Interviewer: What is the target?

Designer: It is a RICIN domain-containing protein from Alteromonadaceae, possibly just one domain of it. The binder is a 78-residue minibinder.

Interviewer: The target sequence is: MHLIWRAACVICLGLYGDLARAIDNGVYTIQSVHSGKLIEVGGANTADGANVNQWPANNHNTQKWMITLQSDGYYSVINLNSGKALEVFDWSTANGANVVQYEDNGLASQRWQINELGNGTVNFINKHSGKALDLYGFDTSDGANIAQWDYWGGDAQHWQLSKLANVEGAPWDPSTTNGSVSHWPLTGSLVTHDPTLG

The starting binder is: MSEGEAKYTAEHAVMAYRFRSPTDIRALESLLALINEEELEEVIEALYEVSDDEEEAERTREYLEEAFEEVQERLRRA

In silico complex, binder last:
């Protein structure tokens, strides 16, 4: 009885651990289900408050986001180019409030619940406002704005995640590293072997 | 059309009417390109639910109807 119960508990914990995780830590592109375009920070801008928009895929680091689970059970979403966090501007709880990048401070406006909807499709719900990341007005144009809005389940609030790289070790913590993206470990980018150099 | 989609579209109509910014206008026009006349009636009903000012709702409705006609005309030409 005791041994069977302990073995069953271990198996259940292993299964729950694998099935419960929505999003592994990693570097991703974030694609609108509606437009097929990627979330970016326009113009390779690295400033606080720089706008977040959509643009056709171009493989630039401005379209790549480090998504990591934090100790509070929410995710940070960090732009690979700037090292800055996806944030709802100015602590807003309003529909249509802008989404920007800002120095990561770990506060609730920079934390996101990410819910799997199937086939790598997710939503993002802001911890502070409870509102969804939204392609403003279903606008499919290049440079169309990204904002927050009450979640209702339209395709402008659904995003396809595509994983580009693993993130090894503990979740990124900008308070200990000054927020530089150049310090992030990327597993696939460091493997270069030249047997002539040793 | 879902209740959520109708309210979303109505609220965008209010934003476009109030602010007249290119971003708000383009957002409303993008939404209107996805609906038909029956769905427009659902949006108009939702407009009166989300608005707390009857006079603004009436003016927003007129604006919304005009915008819908313009979007439909563009779609016919394309």
């Amino acid at each position: 009885m005791h041994l069977i119960w302990r073995a069953a508990c271990v198996i259940c914990l292993g299964l729950y651990g694998d099935l419960a995780r929505a999003i592994d830590n990693g570097v991703y592109t974030i694609q609108s289900v509606h437009s097929g375009k990627l979330i970016e920070v326009g113009g390779a801008n690295t400033a606080d408050g720089a706008n977040v928009n959509q643009w056709p895929a171009n493989n630039h680091n401005t379209q790549k986001w480090m998504i990591t689970l934090q100790s509070d059970g929410y995710y940070s979403v960090i732009n690979l180019n700037s090292g800055k966090a996806l944030e709802v501007f100015d602590w807003s709880t309003a529909n249509g409030a802008n989404v920007v990048q800002y120095e990561d401070n770990g506060l609730a406006s920079q934390r996101w619940q990410i819910n799997e909807l199937g086939n790598g499709t997710v939503n993002f719900i802001n911890k502070h406002s409870g509102k969804a990341l939204d392609l403003y007005g279903f606008d499919t144009s290049d440079g169309a704005n990204i904002a927050q809005w009450d979640y209702w389940g339209g395709d402008a609030q659904h995003w396809q995640l595509s994983k580009l790289a693993n993130v090894e070790g503990a979740p990124w913590d900008p308070s200990t590293t000054n927020g530089s993206v150049s310090h992030w470990p990327l597993t696939g980018s460091l493997v270069t072997h030249d047997p002539t150099l040793g | 059309m879902s209740e959520g989609e109708a309210k979303y579209t109505a609220e965008h109509a209010v934003m476009a009417y109030r602010f007249r910014s290119p971003t708000d206008i383009r957002a409303l026009e993008s939404l209107l390109a996805l609906i038909n006349e029956e769905e427009l009636e659902e949006v108009i009903e939702a407009l009166y639910e989300v608005s707390d000012d009857e006079e603004e709702a009436e003016r927003t409705r007129e604006y919304l109807e005009e915008a819908f006609e313009e979007v439909q005309e563009r779609l016919r030409r394309a």

Where do they meet?

Designer: The target's site comprises Asp134, Leu135 and Trp149 on strands, plus loops that include Asn95, Tyr136 through Asp139, Asn145 and Trp152. The binder's first two helices lie against it. All structures and swap effects here are computed, not measured.

Interviewer: The binder's Tyr8, on helix 1, hydrogen-bonds to the target's Asp134 and Gly137 backbone and nestles against Phe138, Trp149 and Trp152. Is Tyr8 to Trp a predicted upgrade?

Designer: No, it's a large predicted downgrade, so the starting design remains our baseline, the best so far. No reliable bound arrangement emerges. Tryptophan lacks the hydroxyl and is probably too bulky here.

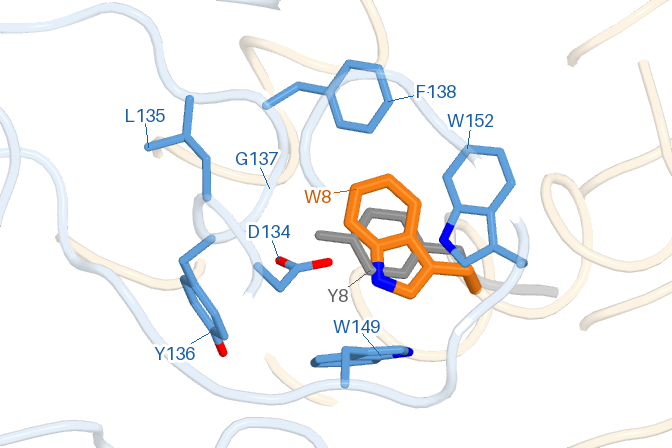
Tyr8 to Trp overlaid on the baseline pose, with the old side chain gray, the new one orange, and target residues including Asp134 and Trp149 blue. The close-ups each come from a single predicted structure, whose polar contacts are dashed; the discussion ignores those that don't recur across predictions.

Interviewer: On binder helix 2, Thr23 touches the target's Tyr136. Is Thr23 to Gln expected to be affinity-enhancing, affinity-reducing or neutral?

Designer: Affinity-enhancing, by prediction, and it becomes the baseline. Glutamine keeps Tyr136 and also reaches the target's Asn145, so its extra length probably extends the interface.

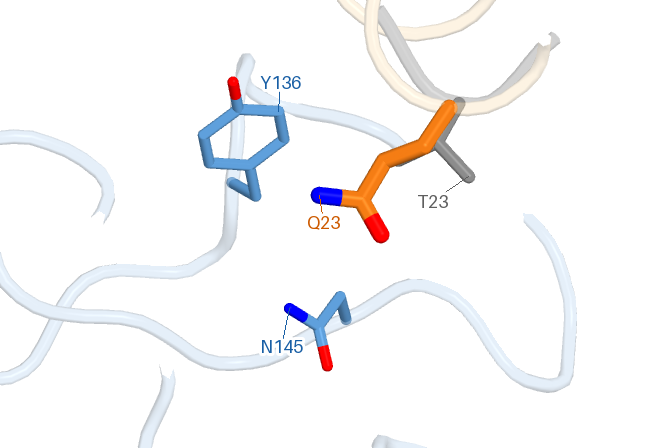
Thr23 to Gln, with target Tyr136 and Asn145.

Interviewer: The binder's Phe19, on helix 1, has no consistent target contact. Which way does Phe19 to Tyr move predicted binding?

Designer: Neither way appreciably, so phenylalanine stays. Tyrosine makes no lasting contact either, and its hydroxyl apparently finds no partner on the target.

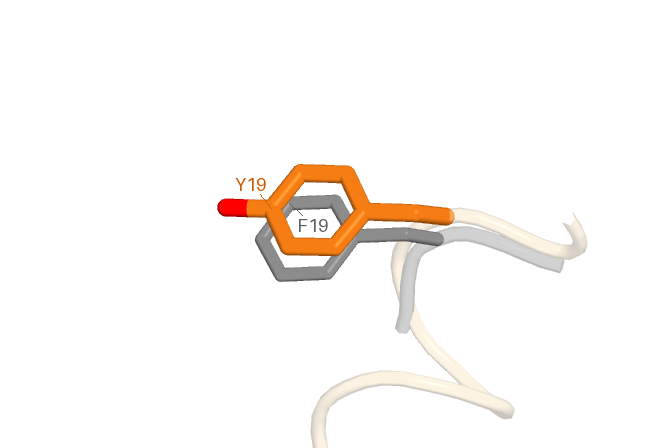
Phe19 to Tyr, with no target residue near enough to draw.

Interviewer: Ala27, on binder helix 2, rests against the target's Tyr136. Does the Ala27 to Arg variant outperform the baseline?

Designer: No, it is predicted to underperform badly, and the binder's placement becomes uncertain. A long, charged side chain may not fit where the helix approaches Tyr136.

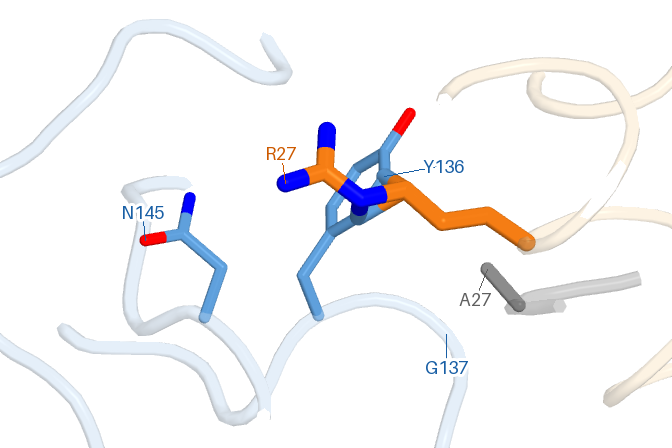
Ala27 to Arg, with target Tyr136, Gly137 and Asn145.

Interviewer: True or false: at that same contact, the Ala27 to Leu variant is predicted to bind less tightly than the baseline.

Designer: True, far less tightly in the prediction, with no dependable docking. Since hydrophobic leucine fails as arginine does, size is the likelier problem than charge.

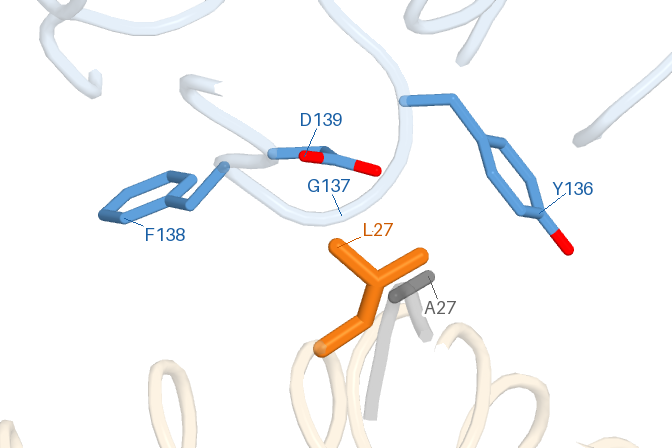
Ala27 to Leu, with target Tyr136 through Asp139.

Interviewer: Glu11, on binder helix 1, lies against the target's Trp149 and hydrogen-bonds to it. With Glu11 to Tyr, is computed binding increased, decreased or unchanged?

Designer: Computed binding is sharply decreased, and the complex is poorly defined. The carboxylate presumably suits the tryptophan's ring NH in a way a bulky phenol cannot copy.

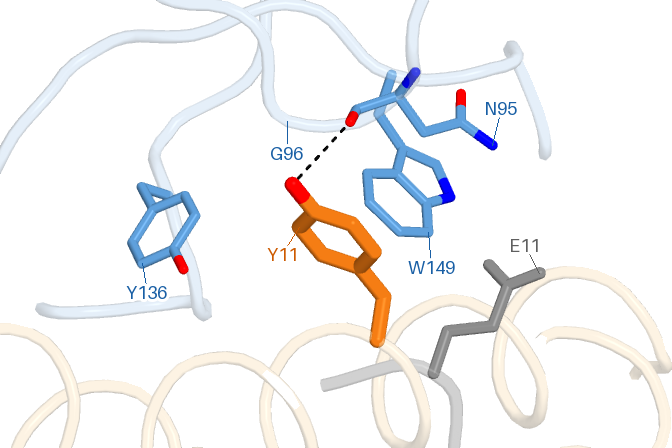
Glu11 to Tyr, with target Asn95 and Trp149.

Interviewer: Return to the binder's Tyr8, between the target's Asp134 and aromatic rings. Is Tyr8 to Asp an upgrade?

Designer: No, it's a steep predicted downgrade, without a trustworthy pose. Aspartate removes the ring and may repel Asp134. Taken with the tryptophan variant, this suggests that tyrosine's particular shape and hydroxyl suit the pocket.

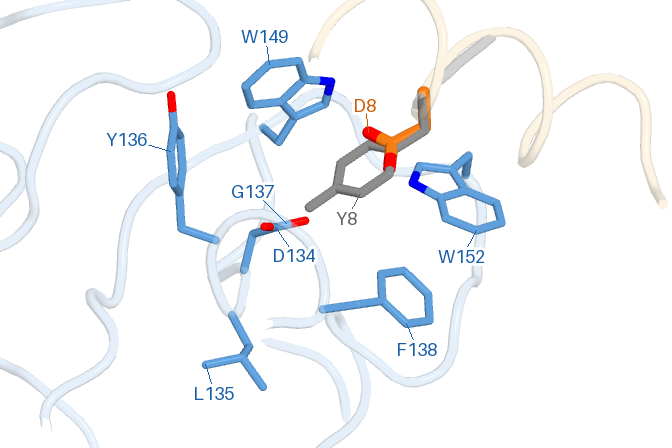
Tyr8 to Asp overlaid on the baseline pose, with target Asp134, Phe138, Trp149 and Trp152.

Interviewer: Arg26, on binder helix 2, forms a salt bridge with the target's Asp139. How would you classify Arg26 to Ser for affinity?

Designer: As affinity-reducing, in the model. Serine hydrogen-bonds to Asp139, but a neutral hydroxyl probably replaces only part of the attraction between opposite charges.

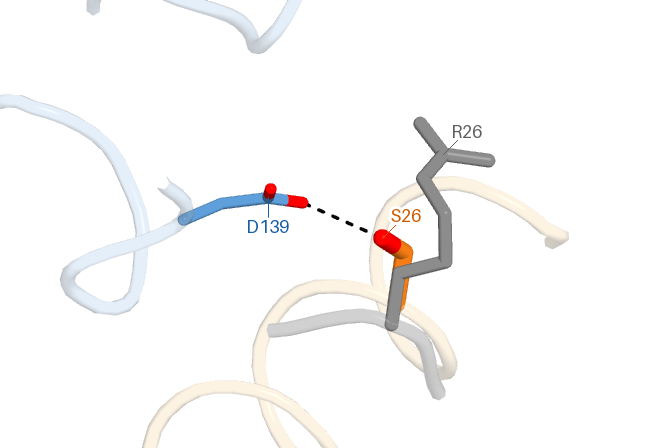
Arg26 to Ser, with target Asp139.

Interviewer: His12, on binder helix 1, sits against the target's Tyr136, Gly137 and Trp149. In which direction does His12 to Tyr take binding?

Designer: Downward: predicted binding deteriorates greatly, and the binder has no clear placement. The larger ring may overfill the space among those residues.

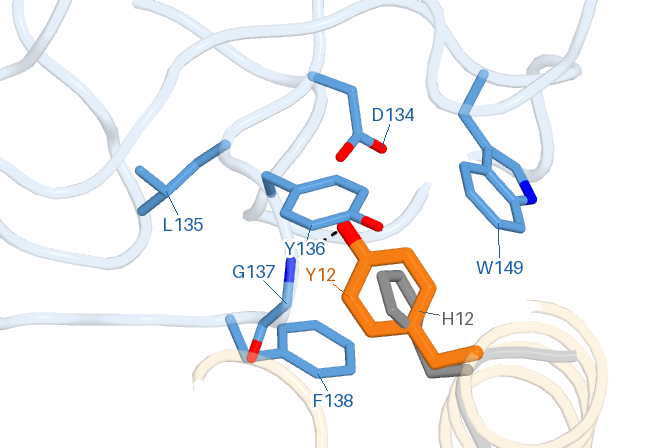
His12 to Tyr, with target Asp134 through Phe138 and Trp149.

Interviewer: Leu31, on binder helix 2, covers the target's Gly137 and Phe138. Does the Leu31 to Asn variant beat the baseline?

Designer: No, it is expected to underperform. Asparagine stays against Gly137 and hydrogen-bonds to its backbone, but loses Phe138. The new bond may not repay the cost of pulling a polar amide away from water.

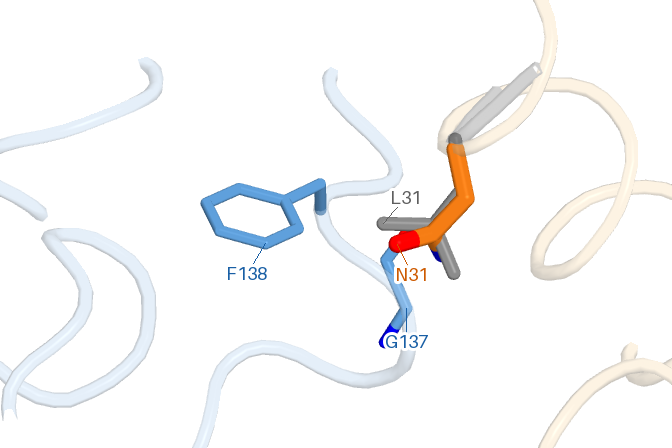
Leu31 to Asn, with target Gly137 and Phe138.

Interviewer: Met15, on binder helix 1, only grazes the target's Tyr136 and Trp149. True or false: Met15 to Phe loosens predicted binding.

Designer: False; this variant is predicted to bind more tightly and becomes the baseline, retaining Gln23. Phenylalanine settles against the target's Asn95 and Trp149. Its rigid ring likely covers that surface better than flexible methionine.

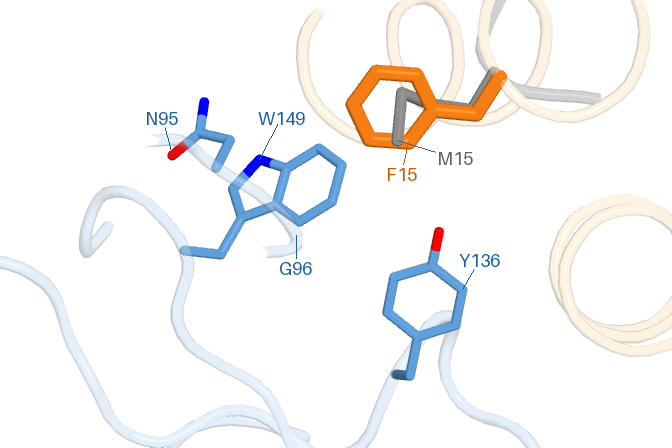
Met15 to Phe, with target Asn95, Tyr136 and Trp149.

Interviewer: With Phe15 in place, the binder's His12 still meets the target's Tyr136, Gly137 and Trp149. Does His12 to Tyr now leave binding increased, decreased or unchanged?

Designer: Greatly decreased again, by prediction, with no convincing complex. The neighbouring swap apparently does nothing to accommodate tyrosine.

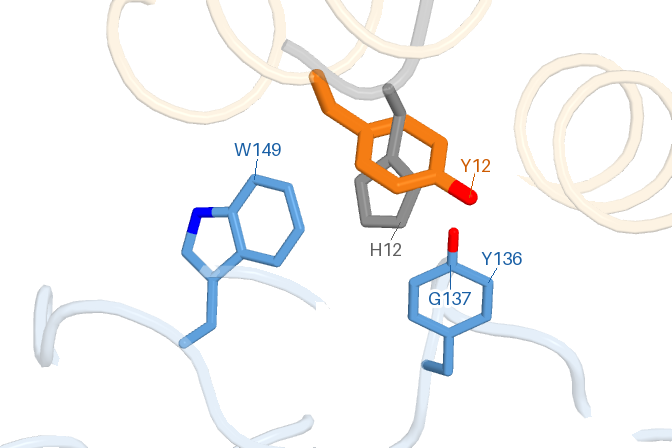
His12 to Tyr, with target Tyr136, Gly137 and Trp149.

Interviewer: Ser30, on binder helix 2, just brushes the target's Gly137, Phe138 and Asp139. Is Ser30 to Tyr an upgrade?

Designer: No, it's a predicted downgrade. Tyrosine does lie against the target's Phe138, Asp139 and Thr140, so the contacts don't explain the loss.

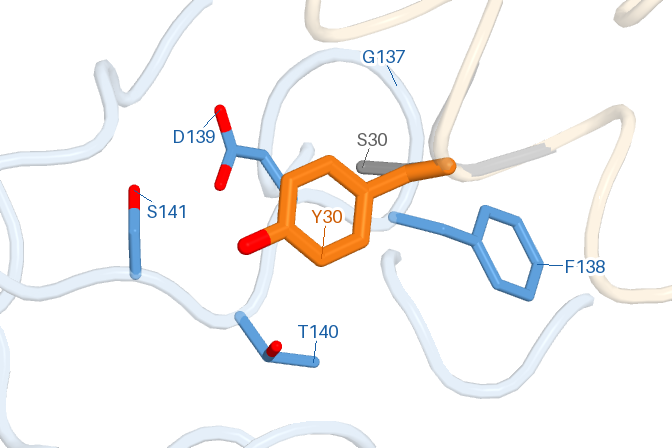
Ser30 to Tyr, with target Gly137 through Ser141.

Interviewer: Back to the binder's Leu31, over the target's Gly137 and Phe138. Is Leu31 to Ala enhancing, reducing or neutral for affinity?

Designer: About neutral, as modelled, so leucine stays. Alanine scarcely reaches either residue, which suggests that asparagine's trouble is polarity more than lost packing.

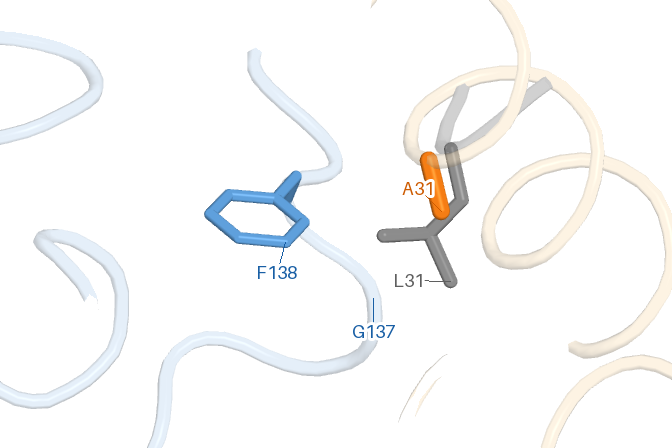
Leu31 to Ala, with target Gly137 and Phe138.

Interviewer: The binder's Arg26 still pairs with the target's Asp139. Which way does binding go with Arg26 to Met?

Designer: Steeply downward, in the prediction. Methionine only skims the target's Asp139 and Ser141. The series suggests that Asp139 favors a positive partner, with a neutral hydrogen bond second and a nonpolar chain last.

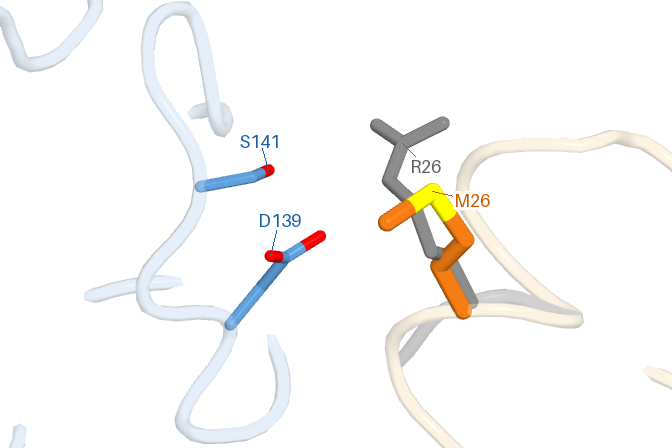
Arg26 to Met, with target Asp139 and Ser141.

Interviewer: Glu5, on binder helix 1, leans on the target's Trp152. Does the Glu5 to Met variant outperform the baseline?

Designer: Yes, it is predicted to outperform by a wide margin and becomes the baseline. Methionine contacts both Trp152 and the target's Phe138, although the binder's Glu11 loses a hydrogen bond to the target's Asn95. A nonpolar, sulfur-containing chain probably suits those two rings better than a carboxylate.

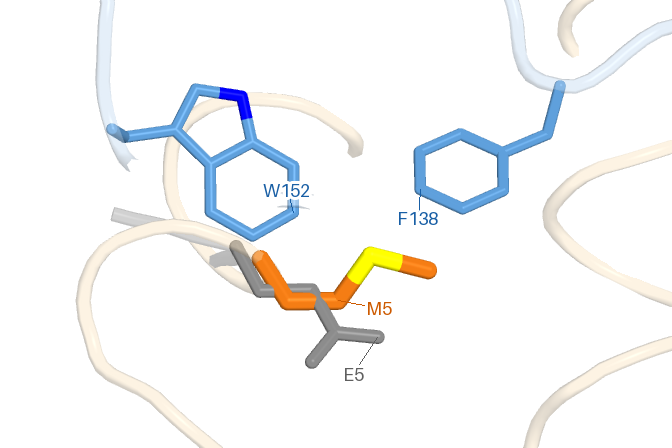
Glu5 to Met, with target Phe138 and Trp152.

Interviewer: Which design is best overall?

Designer: The one combining Glu5 to Met, Met15 to Phe and Thr23 to Gln. It is predicted to bind far better than the start, with a confidently modelled interface.

Its sequence is: MSEGMAKYTAEHAVFAYRFRSPQDIRALESLLALINEEELEEVIEALYEVSDDEEEAERTREYLEEAFEEVQERLRRA

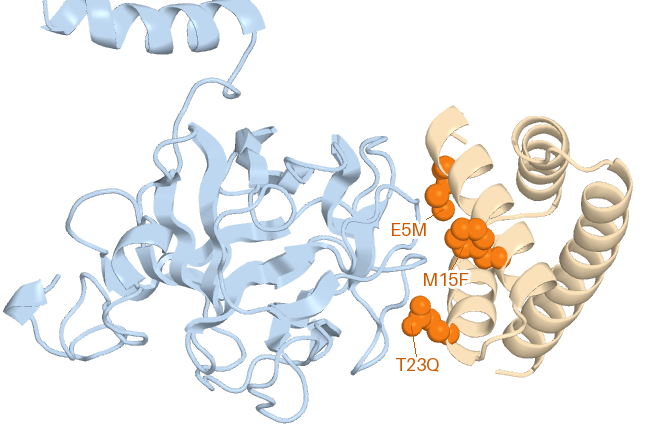
The whole final complex, with the target pale blue, the binder pale orange and the changed side chains as orange spheres.

Interviewer: What does this target want from a binder?

Designer: The predictions favor snug packing against its aromatic rings, held by a few polar links. On binder helix 1, that means tyrosine at position 8 for the target's Asp134 and Gly137, glutamate at 11 for Trp149, and compact histidine at 12. Hydrophobic side chains are favored on either side: methionine at 5 against Phe138 and Trp152, and phenylalanine at 15 against Asn95 and Trp149.

On helix 2, they favor glutamine at 23 reaching the target's Asn145, positive arginine at 26 facing Asp139, and small alanine at 27 beside Tyr136. Position 31 accepts nonpolar leucine or alanine. The binder's Asp24 hydrogen-bonds to the target's Tyr136, and its Leu34 touches Phe138, though no variant tests either.

The predictions argue against tryptophan or aspartate at 8, tyrosine at 11, 12 or 30, losing the charge at 26, bulk at 27, and a polar amide at 31.